Scientist: The binder covers a surface made mostly of loops, where exposed aromatic side chains sit among acidic ones. The target is a WapI family immunity protein from Micrococcaceae.

Its sequence is: MKFVSRDGAIFELAVDSYQFPAREGAVFGRDADSNWLNVRGNLSLPDGRSSNFRDPCLTTWDARELADWLRSVSCGHAPSLSSNDGPGLVFDEPCLAFDAEQLEGDTAVLRVYLSLEAEPAFVVEGAHGMFENYVQLTMSLAELGRAAAEWDAEIKAYPVR

The starting minibinder, 63 residues long, is: DELDEARDAEMRRLIRKYLSYLLGIDDDETVDAVFNDALANGKTLTDVKAAGRALYDELFKSR

Structure prediction before any mutation:
């Protein structure tokens, strides 16, 4: 899926594959390690800086939670960016985390935290840390809903197993 | 088998990553000790990732 900010920033997230093949004879839901997905992210900033990563940082369940969360935000159920509880959506492998705030009208700010392997290569010394680096992307609720639908369509190729 | 070896290699990589990133530890003896303990206790890759996240949460709140 692709998020295009009004300021020209672009964040793209895709699933490349399952990290590992399913075990022969495995019982459904008994092998969580079969559900990790190789995820690829690409960030382009308006000033020409860019960064990319590839990491097995989402499960099939996390990918579905992300789709549901994005859809919820697109329907006007955004959390506040000023929350004391950290990012609104966090995963066990926290390369990615998400938060959002609805602005006036049908506009939202999406915040994408980029940590660990996802941390942008252009981060200066002293700015490294979990949830210390993020991009903010401003778009309409409708644009966010289309991105959620793109993600939902993509992850259908990767069923829970 | 080959799948088990690939998962074990990934588990060792993750343990090295979290020890280095969170604690500044990168010596092979410590990585091997933590890895062997994880195997002895039947830990999965998912367990190791959850433990790494839990360690971060503890250290972040402590600092």
């Amino acid at each position: 899926m692709k998020f295009v900010s009004r300021d020209g920033a672009i964040f793209e997230l895709a699933v490349d594959s399952y990290q590992f093949p399913a075990r022969e004879g495995a019982v459904f839901g008994r092998d969580a390690d079969s559900n990790w997905l190789n995820v690829r992210g690409n960030l382009s900033l308006p000033d020409g800086r860019s960064s990319n990563f590839r990491d097995p940082c989402l499960t099939t369940w996390d990918a579905r939670e992300l789709a549901d969360w994005l859809r919820s935000v697109s329907c006007g159920h955004a959390p506040s960016l000023s929350s004391n509880d950290g990012p609104g959506l966090v995963f066990d492998e926290p390369c990615l985390a998400f938060d959002a705030e609805q602005l006036e009208g049908d506009t939202a700010v999406l915040r994408v935290y980029l940590s660990l392997e996802a941390e942008p290569a252009f981060v200066v010394e002293g700015a490294h840390g979990m949830f210390e680096n993020y991009v903010q992307l401003t778009m309409s609720l409708a644009e966010l809903g289309r991105a959620a639908a793109e993600w939902d369509a993509e992850i259908k190729a990767y069923p829970v197993r | 088998d080959e799948l088990d070896e690939a998962r074990d290699a990934e588990m060792r990589r993750l343990i090295r990553k979290y020890l280095s990133y969170l604690l500044g530890i990168d010596d092979d003896e410590t990585v091997d000790a933590v890895f062997n303990d994880a195997l002895a206790n039947g830990k999965t890759l998912t367990d190791v990732k959850a433990a790494g996240r839990a360690l971060y949460d503890e250290l972040f709140k402590s600092r």

Colleague: Every verdict on binding comes from a computed assessment of a modelled structure, with nothing measured. Binder helices 1 and 3 face the target. Each mutant makes swaps in the best binder so far, the template, and is compared with it.

Scientist: Binder Y18 hydrogen-bonds to target E93, L45 rests against target F20 and D33, and A50 grazes target D92. Would ordering Y18->K, L45->F and A50->P give me a better binder?

Colleague: No, a far worse one is predicted. It has no reliable placement, so its contacts are unknown. Proline may disrupt helix 3, but the swaps' effects cannot be separated.

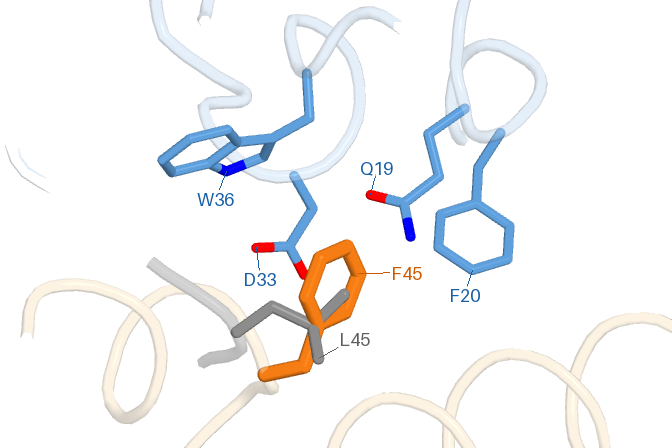
L45->F beside target Q19, F20, D33 and W36, with the old side chain gray, the new one orange and target residues blue. Dashes in these pictures mark polar contacts in a single prediction; only those that persist from model to model count as bonds in the text.

Scientist: N41, in binder helix 2, has no lasting target contact. Does N41->E enhance binding?

Colleague: Yes, predicted binding improves, and this becomes the template. E41 also stays off the target. Elsewhere, binder Y21 gains packing against target M130, while T46 loses its packing against target W36. The contacts don't clearly explain the gain.

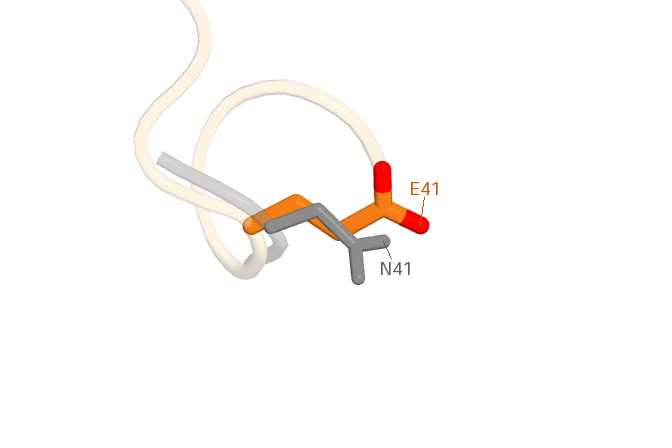
N41->E, with no target residue near enough to draw.

Scientist: Binder K17 forms salt bridges with target E93 and E117, while L14 and I25 make no regular contact. If we make L14->I, K17->R and I25->V, do we lose affinity?

Colleague: No, we gain predicted affinity, and all three swaps enter the template. R17 keeps the bridges and leans on target L116, I14 brushes target E93, and V25 stays clear. Binder R13 gains a bridge to target D55, though Y18 loses its hydrogen bond. Arginine's broad charged tip may suit this acidic patch, but its contribution isn't isolated.

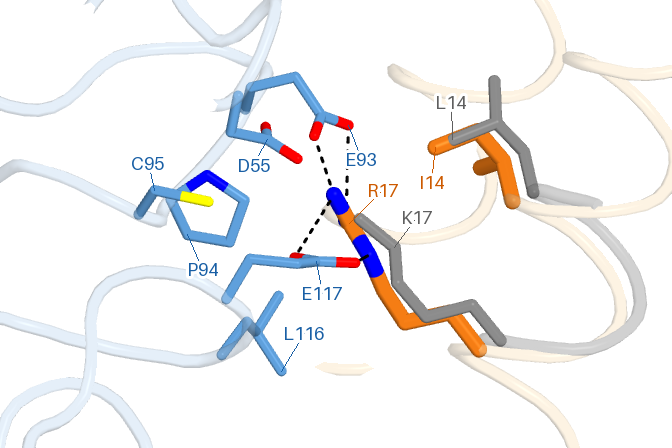
K17->R and L14->I near target D55, E93, L116 and E117.

Scientist: Binder A6 skims target F20, and V34 and N36 in helix 2 have no stable target partners. Would A6->L, V34->A and N36->R give me a better binder?

Colleague: No, it is predicted to be much worse, with no dependable bound structure. Shrinking V34 might loosen the binder's own fold, though no contacts show that.

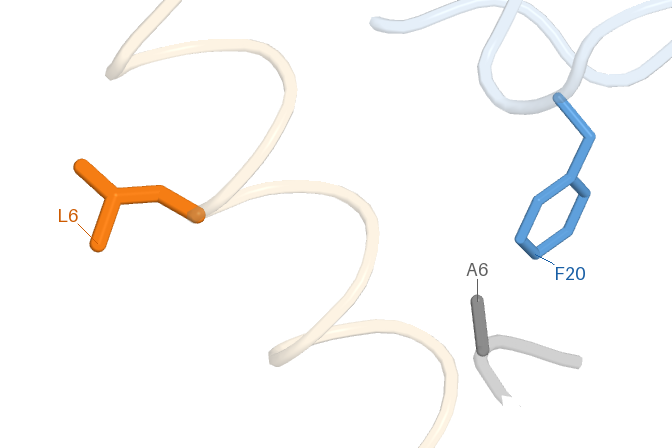
A6->L beside target F20, with the mutant overlaid on the template's pose.

Scientist: Binder L3 touches target F20 and P21, R17 bridges target E93 and E117, and L45 covers target F20. Does the L3->Y, R17->K, L45->E mutant enhance binding?

Colleague: No, it sharply reduces predicted binding. Y3 adds a hydrogen bond to the backbone of target P21, and K17 keeps the bridges but leaves target L116. E45 bonds to target Q19, yet gives up F20 and sits near the target's negative D33. That repulsion plausibly contributes.

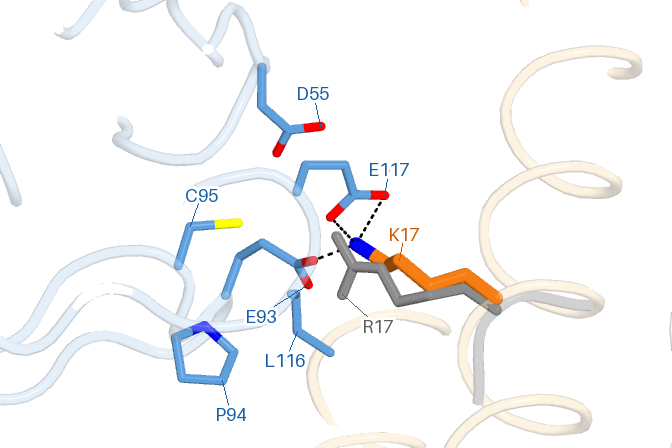
R17->K near target D55, E93, L116 and E117.

Scientist: Binder R7 bridges target D31 and D33, bonds to S34, and lies against F20 and the positive R23. L45 touches target F20 and bonds through its backbone to D33, while N36 is off the interface. With R7->I, N36->R and L45->P, do we lose affinity?

Colleague: No, predicted affinity is about the same, so the template stays. I7 and P45 both contact target F20. Proline cannot donate the backbone hydrogen bond, but binder T44 now bonds to target D33. Losing R7's bridges may be offset by relieving its repulsion with target R23.

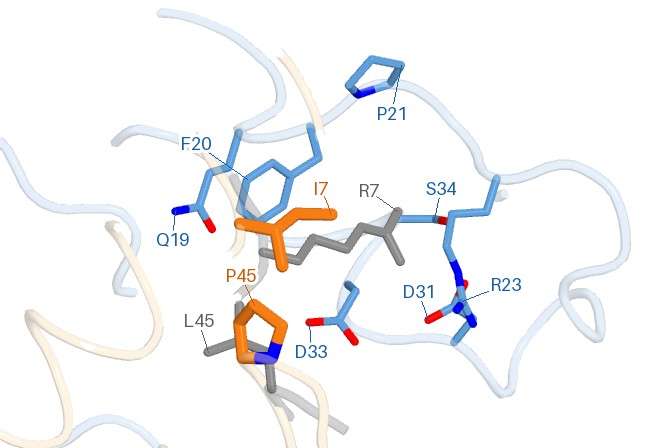
R7->I and L45->P near target F20, R23, D31 and D33.

Scientist: Binder L3 meets target F20 and P21. Y21 lies against target L116 and M130, bonding to the latter's backbone, and K49 touches target W36 and E93 and bonds to the P56 backbone. Would ordering L3->I, Y21->F and K49->R improve my binder?

Colleague: No, a worse binder is predicted. I3 loses target F20, and F21 keeps only packing against target M130. R49 trades its backbone partner for target Q19 and a bridge to E93. The missing tyrosine hydroxyl is one possible cause.

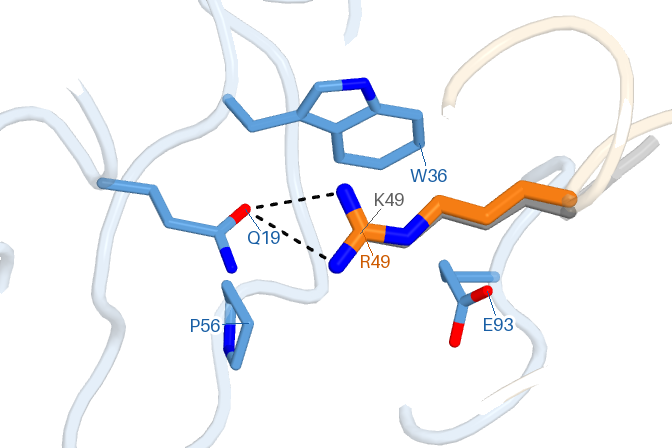
K49->R near target Q19, W36, P56 and E93.

Scientist: Binder A6 only grazes target F20, whereas R7 and L45 engage both F20 and D33. Does combining A6->L, R7->I and L45->P enhance binding?

Colleague: No, predicted binding is essentially unaltered, and the template stands. All three new side chains contact target F20, and binder T44 again bonds to target D33. A6->L and N36->R each appear tolerable, which casts suspicion on their earlier companion, V34->A.

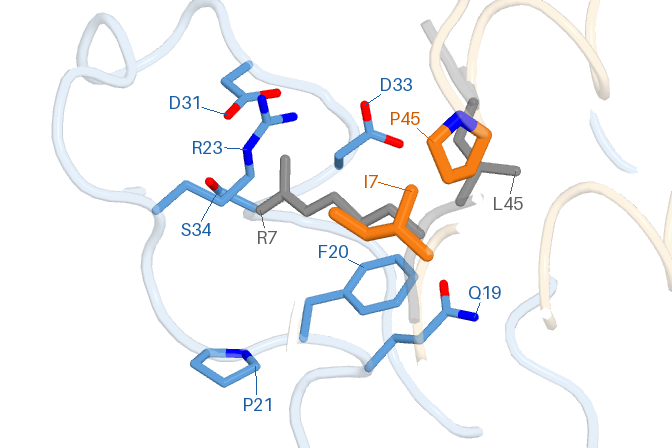
R7->I and L45->P beside target Q19, F20, R23 and D33.

Scientist: Binder R7 and R17 bridge the target's acids, and Y56 sits against target M130 and F131. If we make R7->T, R17->H and Y56->L, do we lose affinity?

Colleague: Yes, computed affinity falls steeply. T7 hardly reaches the target, H17 hydrogen-bonds to target E117 without salt bridges, and L56 exchanges target F131 for P94. Since position 7 can do without its bridges, the changes at 17 and 56 seem likelier causes.

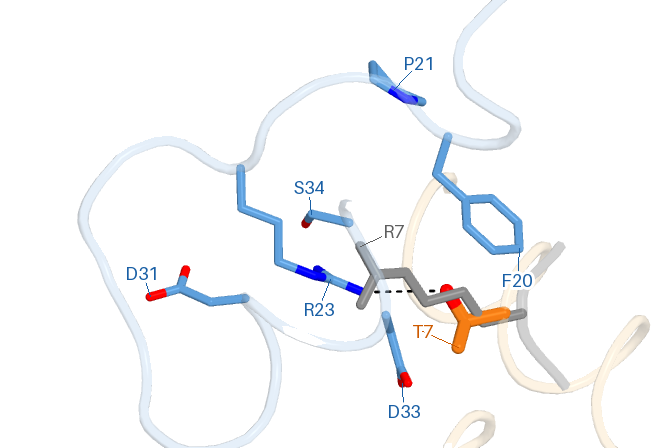
R7->T near target F20, R23, D31 and D33.

Scientist: Binder R7 spans the target's F20 and D33 region, while Y18 and A50 lightly touch the loop around target D92. Would R7->V, Y18->L and A50->L give me a better binder?

Colleague: No, a roughly equivalent one is predicted, so the template is unchanged. V7 keeps target F20, L18 loses contact, and L50 reaches target D92. Binder Y56 shifts from target F131 toward P94 and L116. Y18 appears dispensable in this setting.

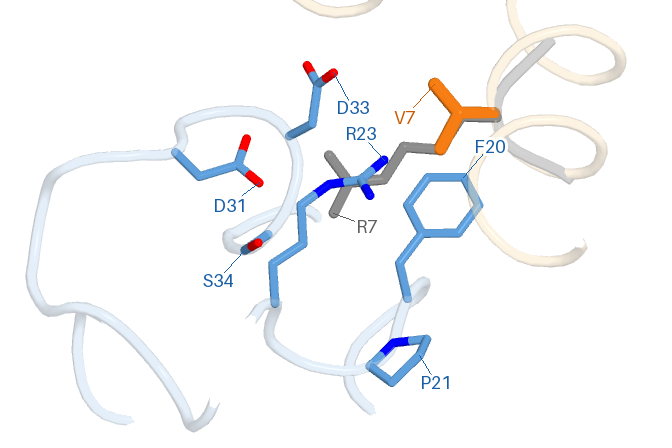
R7->V near target F20, R23, D31 and D33.

Scientist: Binder D4 bridges target R23, Y21 touches target L116 and M130, and Y56 touches target M130 and F131. Does the D4->L, Y21->Q, Y56->I mutant enhance binding?

Colleague: No, modelled binding weakens. L4 cannot form the bridge, Q21 merely brushes target L116, and I56 contacts target P94 and M130 but not F131. Lost charge pairing and lost aromatic coverage could both matter.

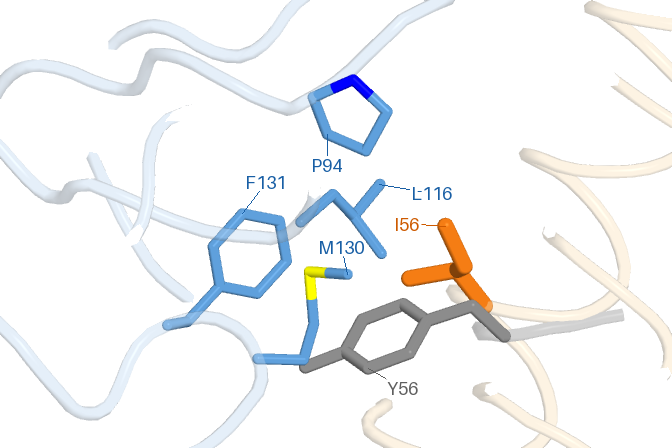
Y56->I near target P94, L116, M130 and F131.

Scientist: Binder E10 hydrogen-bonds to target Q19 and lies against F20, which A6 grazes and L45 also covers. Do A6->P, E10->N and L45->F cost us affinity?

Colleague: Yes, a large drop is predicted. P6 makes no lasting contact and N10 loses target Q19, although F45 reaches target Q19, F20 and W36. Binder L3 also slips off target F20. Proline may distort helix 1, and asparagine may be too short to replace glutamate.

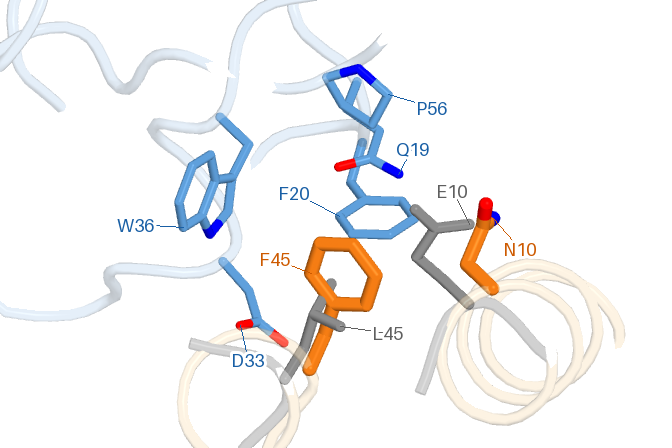
L45->F and E10->N near target Q19, F20, D33 and W36.

Scientist: Binder L45 touches target F20, T46 hydrogen-bonds to target D33 and W36, and A50 skims target D92. Would ordering L45->E, T46->V and A50->T give me a better binder?

Colleague: No, the prediction is far worse, with no trustworthy placement. Valine lacks threonine's hydroxyl, and glutamate would again bring negative charge toward target D33. Either could undermine this end of helix 3.

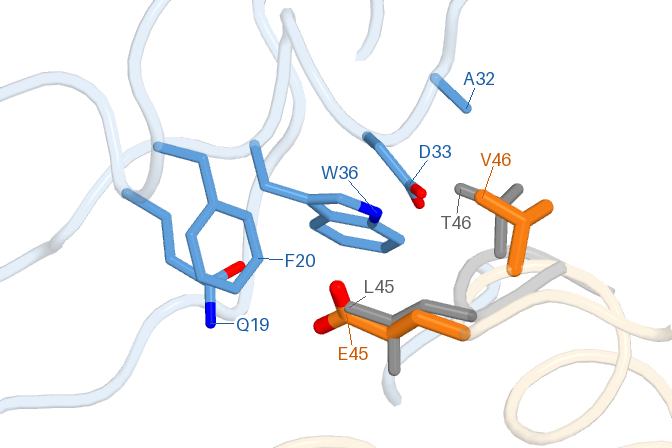
T46->V and L45->E near target F20, A32, D33 and W36.

Scientist: Binder A6 grazes target F20, L45 rests on it, and R7 bridges target D31 and D33 beside R23. Does the A6->L, R7->Q, L45->V mutant enhance binding?

Colleague: Yes, it enhances predicted binding and becomes the template. All three side chains contact target F20. Q7 hydrogen-bonds to target R23 and D33, while V45 keeps the backbone bond to D33 and adds packing there. Neutral glutamine may suit a patch of mixed charge, though no swap earns the credit alone.

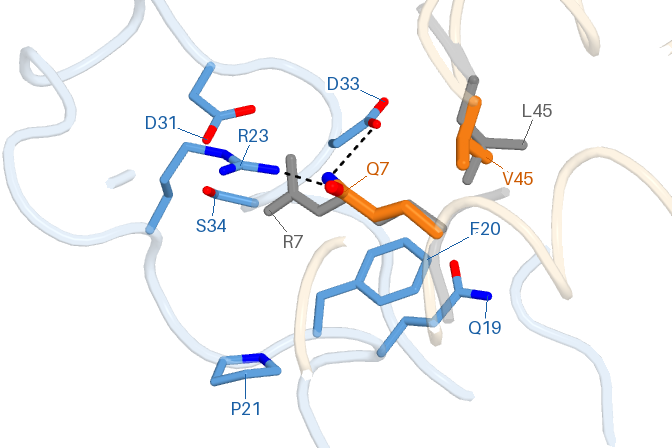
R7->Q and L45->V near target F20, R23, D31 and D33.

Scientist: Binder E10 still bonds to target Q19 and lies against Q19 and F20. If we make E10->L, do we lose affinity?

Colleague: Yes, predicted affinity falls greatly, and no convincing complex emerges. This lone swap shows that position 10 matters, probably because leucine cannot hydrogen-bond to target Q19.

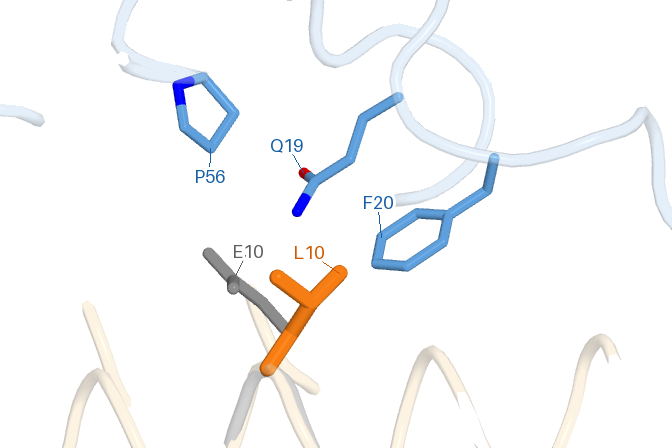
E10->L near target Q19, F20 and P56, with the mutant overlaid on the template's pose.

Scientist: Binder E10 holds target Q19, R17 now bridges target D55, E93 and E117, and Y56 covers target M130 and F131. Would E10->Y, R17->N and Y56->K give me a better binder?

Colleague: No, a much worse one is expected, and its position on the target is uncertain. Tyrosine may crowd target Q19, asparagine cannot form salt bridges, and lysine puts charge on a nonpolar patch.

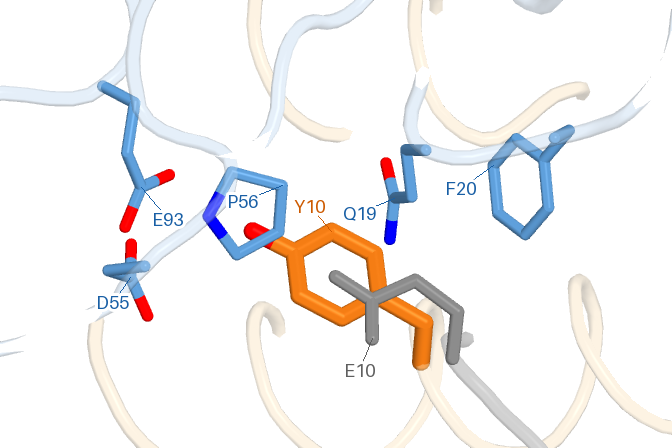
E10->Y near target Q19, F20, D55, P56 and E93.

Scientist: Binder L3 touches target F20, P21 and R23, Y21 engages target L116 and M130, and T44, in a loop, brushes target D33. Does the L3->A, Y21->W, T44->V mutant enhance binding?

Colleague: No, predicted binding is greatly reduced, with no reliable contacts to read. Alanine offers less packing surface, and tryptophan may fit poorly where tyrosine bonds, but the cause is unresolved.

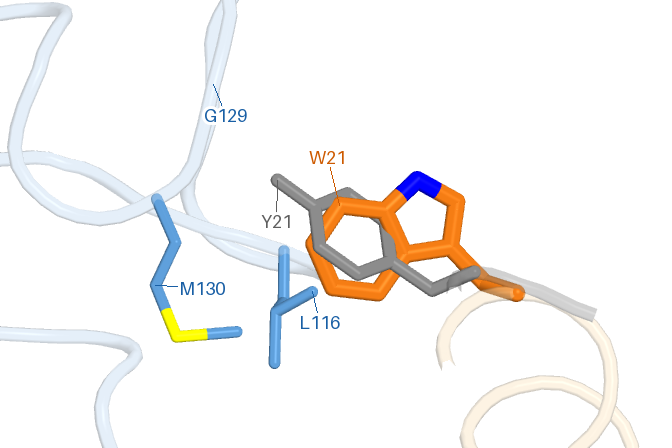
Y21->W near target L116, G129 and M130, with the mutant overlaid on the template's pose.

Scientist: Which design is best overall?

Colleague: The template carrying A6->L, R7->Q, L14->I, K17->R, I25->V, N41->E and L45->V. It is predicted to bind far better than the start, with a confidently modelled interface.

Its sequence is: DELDELQDAEMRRIIRRYLSYLLGVDDDETVDAVFNDALAEGKTVTDVKAAGRALYDELFKSR

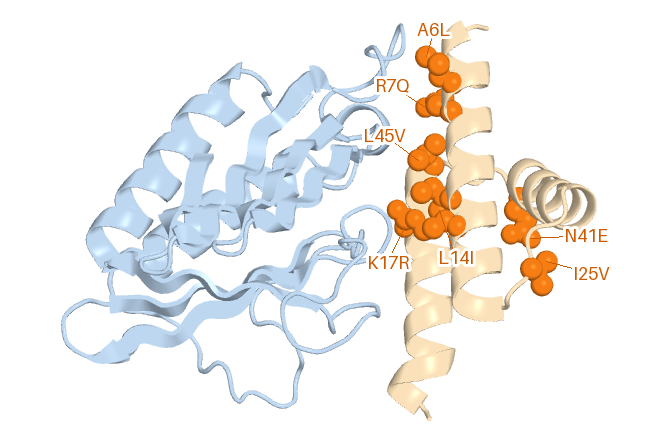
The whole final complex, with the target pale blue, the binder pale orange and side chains that differ from the start as orange spheres.

Scientist: What does this target want from a binder?

Colleague: The predictions favor nonpolar side chains around target F20, supplied by binder L3, L6 and a compact V45. Nearby, binder D4 pairs with target R23, and Q7 bonds to target R23 and D33, although isoleucine and valine appear tolerable at 7. Binder E10, bonded to target Q19, is the clearest requirement.

They also favor positive R13 and R17 facing the target's acidic D55, E93 and E117 patch, and tyrosines at 21 and 56 around target M130. Along helix 3, T46 bonds to target D33 and W36, while K49 and R53 bond to the target's backbone. Most of these preferences rest on modelled contacts and combined swaps.

The predictions argue against replacing E10 or those tyrosines and, less certainly, against glutamate or phenylalanine at 45, a neutral residue at 17, and proline at 6 or 50.